# Substitutions in a minibinder against Lactobacillus PTS Glc IIA

Target, PTS Glc IIA from Lactobacillus: MFNFFKKKSTKFTVTAPISGILTNLSDVKDPVFSQKMMGDGFAISLSATANVVFAPVAGKVVSLPESHHAVGIVTKDGEEILVHIGIDTVNLNGQGFTAVVEQDEEIEQGQEIVKLDRDFLKNREVDLTTMVIFTKLIPEHQDWKLIENYGDKVTNLDTIVEKQV

Starting minibinder: MTLDERLEMTIRAAIRQFIKEYGDEFNPNNQEEVLDFLKFVVREFVGIMENDPDAKSDDAIDVKFMFLELLQDNPQSLFDTFKELKAEQ

All structures and binding effects reported here are computed; none come from measurements.

## Step 1: F65N

In the starting design, which is the first parent, F65 on helix 3 packs against target V62, S63, G72, E80, I81 and L82. With F65N, predicted affinity declines sharply. Asparagine only grazes target S63 and L82, and is probably too small and polar to cover this largely nonpolar strand surface.

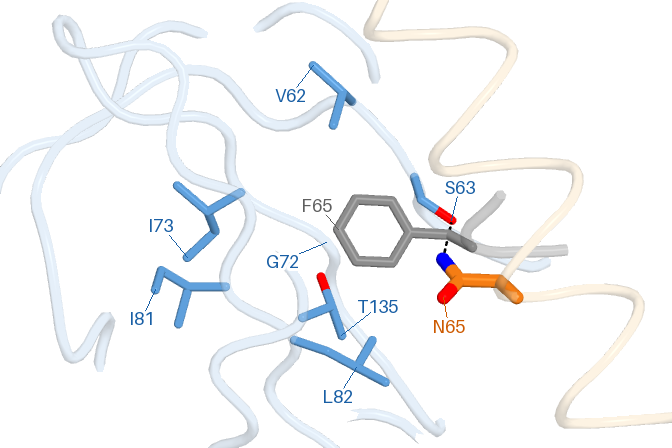
F65N near target V62, G72 and L82, with the old side chain gray, the new one orange and target residues blue. Only one of the repeated predictions is pictured each time, with dashes for its possible hydrogen bonds; the discussion ignores those that don't recur across predictions.

## Step 2: L68D and Q72A

On helix 3, L68 contacts target M38 and T135, while Q72 touches target F33 and hydrogen-bonds to D30, H84 and D88. The double variant is predicted to bind far less strongly than the parent. It cannot be placed reliably on the target. A charge beside target M38 may be costly, but this step does not separate the substitutions.

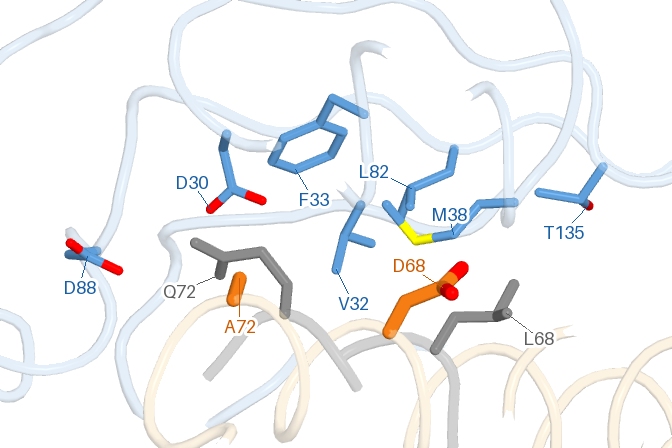
L68D and Q72A laid onto the parent's pose, near target D30, F33, M38 and T135.

## Step 3: F65M

Methionine replaces the binder ring lying between target V62 and L82. Engagement with the target will likely be impaired. The binder shifts, and M65 reaches only target A70 and L82, suggesting that a flexible nonpolar chain cannot stand in for a broad, flat ring.

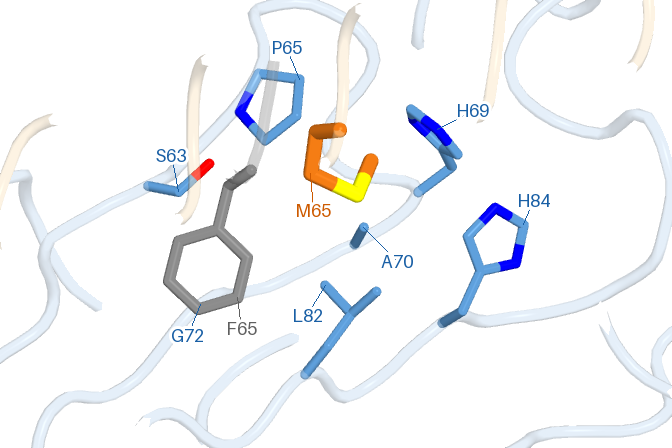
F65M near target S63, A70 and L82.

## Step 4: D4E and F79V

Neither D4 on helix 1 nor F79 on helix 4 makes persistent contact with the target. With both replaced, predicted binding holds steady. The new residues also stay out of the interface, which probably explains the tolerance. The parent is retained.

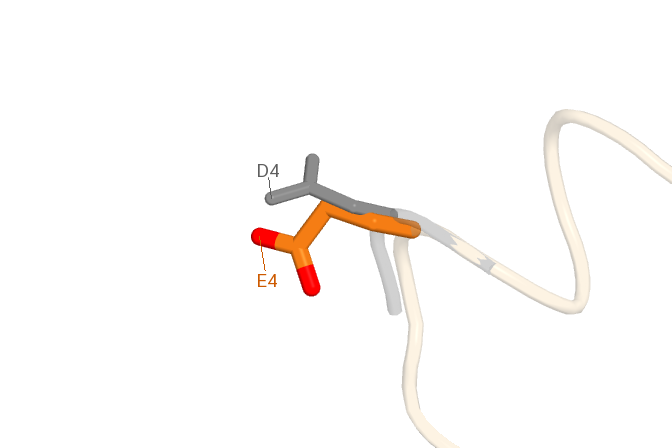
D4E, with no target residue close enough to draw.

## Step 5: D58K and F65V

D58 on helix 3 forms a salt bridge with target K60 and sits by V62 and D104, while binder F65 covers the strand surface. Computed affinity falls far below the parent's. In a shifted pose, K58 touches target V62 and Q103, and V65 reaches only target L82. Losing the ring and losing the salt bridge may both contribute.

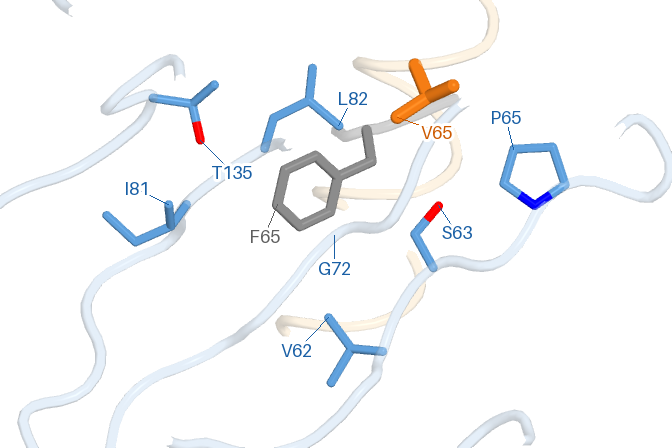
F65V near target V62, G72 and L82.

## Step 6: K39Y

K39 on helix 2 lies against target Q35 and M37, hydrogen-bonding to the former. The tyrosine variant is expected to bind about as strongly as the parent, which stays. Y39 merely brushes target M37, so the lost hydrogen bond appears to matter little.

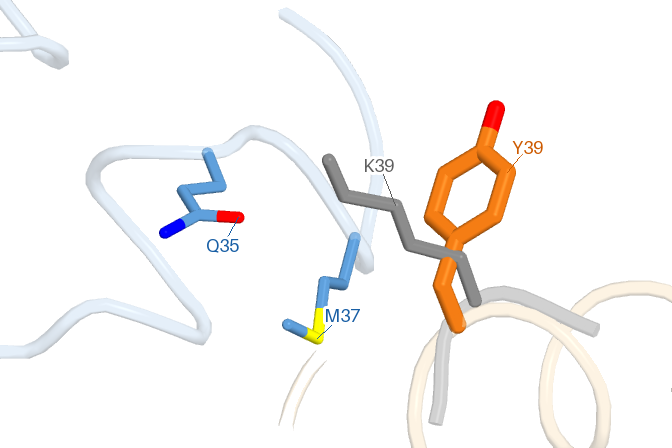
K39Y beside target Q35 and M37.

## Step 7: Q72A

Alanine, this time alone, replaces the binder glutamine that hydrogen-bonds to target D30, H84 and D88. Engagement is predicted to be enhanced, and the variant becomes the parent. A72 packs against target F33 and M38. A methyl group may suit these nonpolar neighbors better than an amide whose hydrogen bonds must repay the cost of shedding water. The result also points to L68D as the likely liability in step 2.

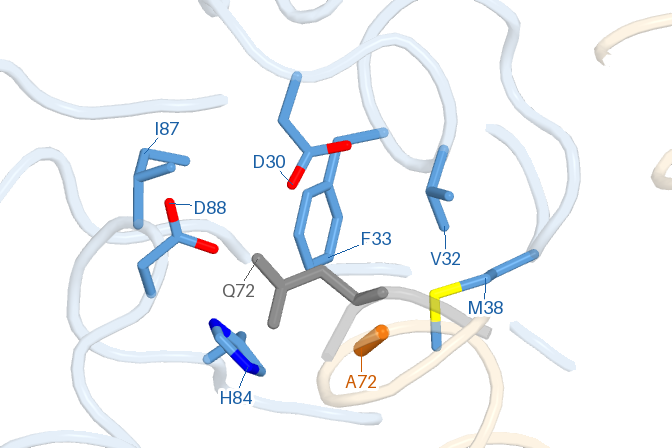
Q72A near target D30, F33, M38, H84 and D88.

## Step 8: L35Q and D58W

L35 on helix 2 touches target P31 and M37, and binder D58 pairs with target K60. Modelled binding is essentially unchanged, and neither substitution is kept. The glutamine retains only target M37, while the tryptophan spreads over target K60, V62 and V74. Added packing may offset the lost salt bridge.

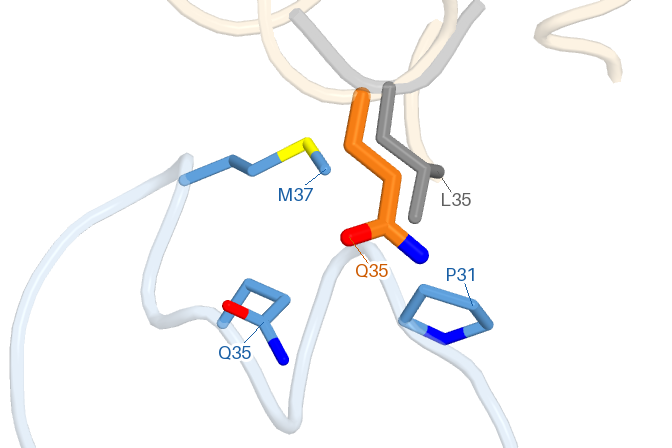
L35Q beside target P31, Q35 and M37.

## Step 9: K39Q

Glutamine replaces the binder lysine that contacts target Q35 and M37. Predicted affinity shows no real departure from the parent, which is retained. Q39 rests on target M37 without the hydrogen bond, again suggesting that this bond is dispensable.

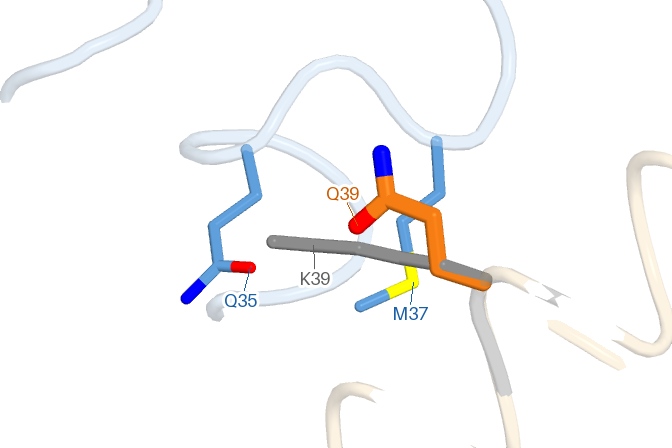
K39Q beside target Q35 and M37.

## Step 10: K64G and D73R

On helix 3, K64 forms a salt bridge with target E80. In this parent, D73 hydrogen-bonds to target H69 and H84 and touches V90. The variant is predicted to bind much more weakly. Neither new residue keeps a stable contact. Glycine may also loosen the helix, and arginine cannot accept hydrogen bonds as aspartate does, but their shares of the loss are unresolved.

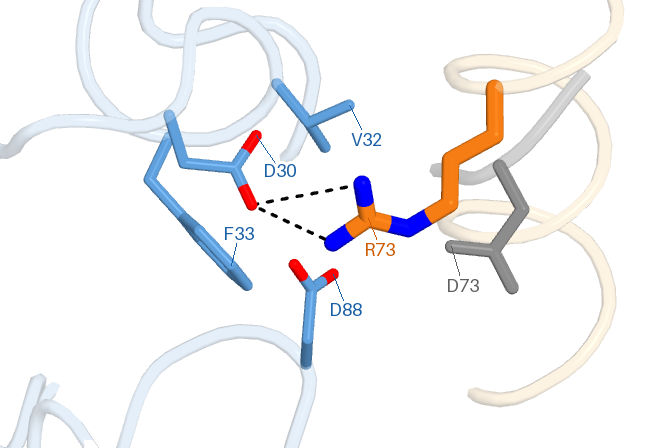
D73R near target D30, F33 and D88, with the parent laid onto the new pose.

## Step 11: L38Q

L38 on helix 2 leans on target M37. If the binder takes on L38Q, its engagement will likely be preserved. Glutamine makes the same contact, so a strictly nonpolar side chain seems unnecessary here. The parent stays.

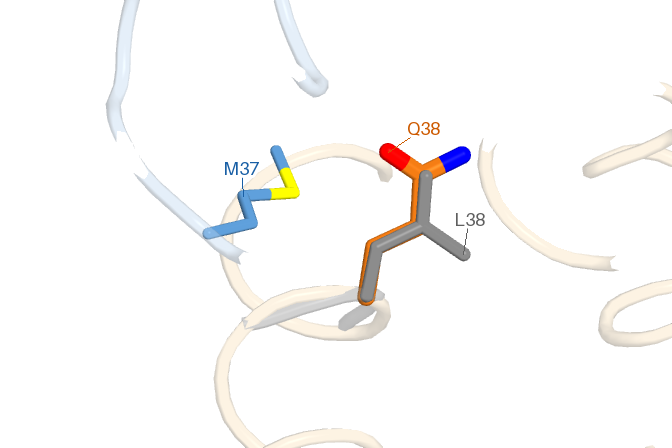
L38Q beside target M37.

## Step 12: L68H and E69I

On helix 3, L68 contacts target M38 and T135, and E69 touches only target P65. Predicted binding improves, and both substitutions join Q72A in the parent. H68 keeps the leucine's partners, I69 extends from target P65 to A70 and L82, and binder D62 gains contact with target V62 and a hydrogen bond to S63. Trading a charge for nonpolar packing at position 69 is a plausible cause, although neither substitution is tested alone.

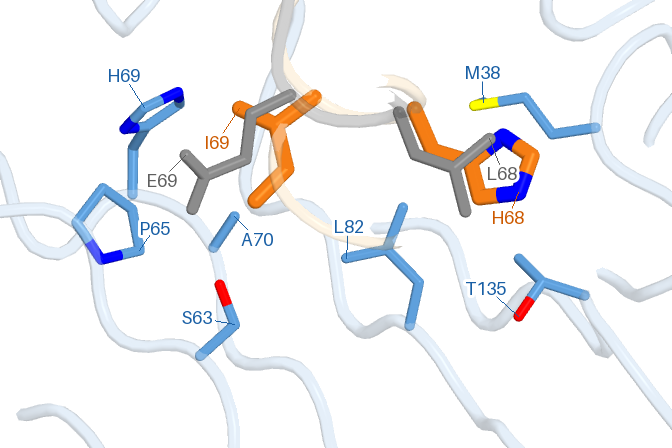
L68H and E69I near target M38, P65, A70, L82 and T135.

## Step 13: I61L

I61 on helix 3 sits against target V62 and E80. Computed affinity for I61L is level with the parent's, and isoleucine stays. Leucine keeps target E80 and exchanges V62 for V74, apparently an even trade between nonpolar contacts.

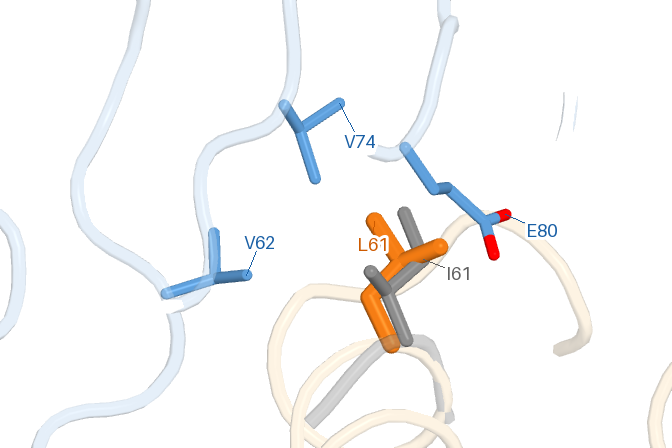
I61L near target V62, V74 and E80.

## Step 14: F65K

Binder F65 now touches target I73 as well as its original strand partners. The lysine variant is expected to bind far less strongly than the parent. K65 finds no lasting contact, and binder E50 loses its salt bridge with target K136. A flexible, charged chain is probably a poor cover for the surface under the ring.

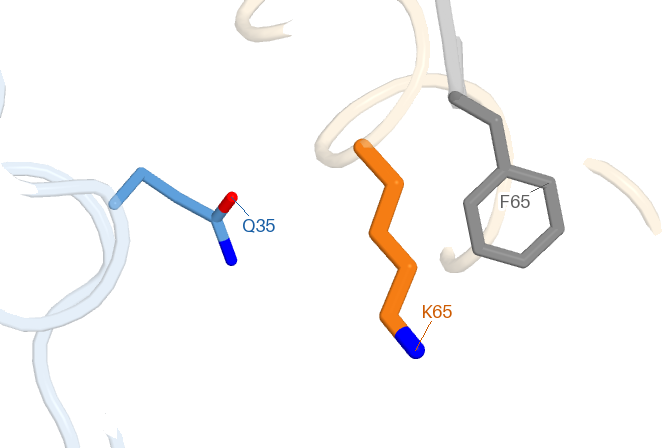
F65K with target Q35, the parent laid onto the new pose.

## Step 15: L38M

Methionine replaces the binder leucine next to target M37. Engagement is predicted to be maintained, and the parent is unchanged. The new side chain touches the same residue, consistent with a permissive position.

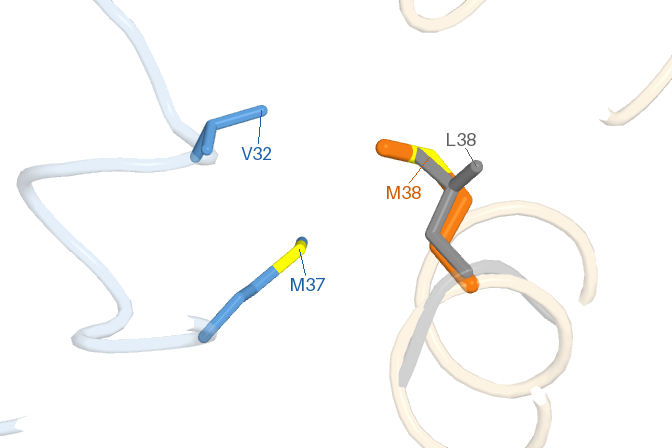
L38M near target V32 and M37.

## Step 16: L35M and F65Y

Binder L35 contacts target P31 and M37, while binder F65 lies across the strands. Modelled binding stays about the same, and the pair is not carried forward. Methionine adds target Q35. Tyrosine keeps all the ring's contacts and hydrogen-bonds to the backbone of target I73 and I81. The preserved ring likely explains the tolerance, while the added bonds bring no evident net gain.

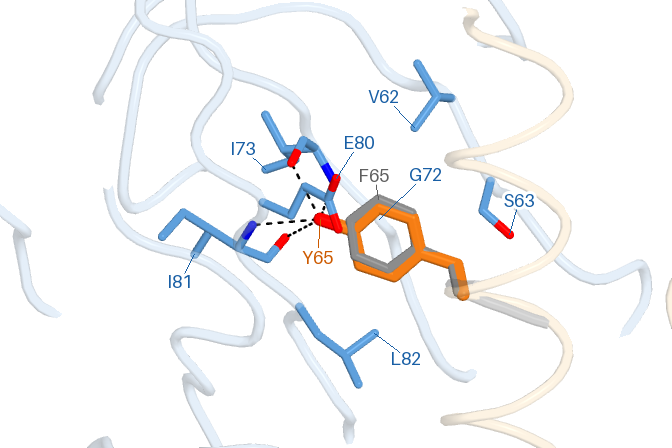
F65Y near target V62, I73, I81 and L82.

## Step 17: V42R and D58W

V42 on helix 2 scarcely reaches target M37, and binder D58 pairs with target K60 near the like-charged D104. Predicted affinity remains close to that of the parent, which is kept. R42 packs against target M38 and hydrogen-bonds to the backbone of M37, M38 and T135. W58 covers target K60, V62 and V74. These added contacts do not explain the flat result.

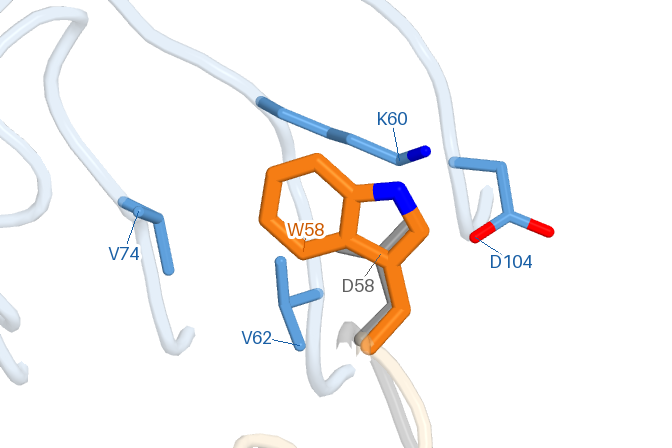
D58W near target K60, V62, V74 and D104.

## Final design

The best design carries L68H, E69I and Q72A. It is predicted to bind far better than the start, with a confidently modelled interface.

Final sequence: MTLDERLEMTIRAAIRQFIKEYGDEFNPNNQEEVLDFLKFVVREFVGIMENDPDAKSDDAIDVKFMFHILLADNPQSLFDTFKELKAEQ

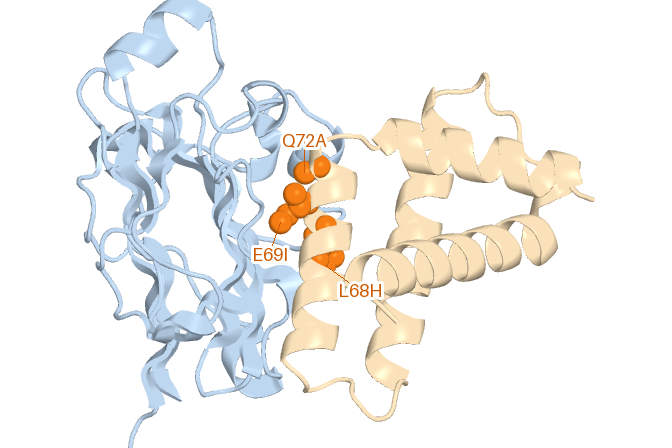
The final complex, with the target pale blue, the binder pale orange and the side chains changed by L68H, E69I and Q72A as orange spheres.

## What the target wants from a binder

The predictions favor an interface carried by binder helix 3, with an aromatic ring at position 65 on the target strands around V62, G72 and L82. Phenylalanine serves, and tyrosine appears tolerated. Alanine is favored over glutamine at binder position 72, beside target F33 and M38. Histidine at 68 and isoleucine at 69 are favored as a pair, the latter reaching target P65, A70 and L82.

Binder K64 and D73, which face target E80 and the histidines H69 and H84 respectively, appear worth keeping, although they are only tested together. Binder positions 35, 38, 39, 42, 58 and 61 accept the substitutions tried without predicted benefit, even where contacts are added. The predictions argue against a nonaromatic residue at 65, against combining glycine at 64 with arginine at 73, and probably against aspartate at 68.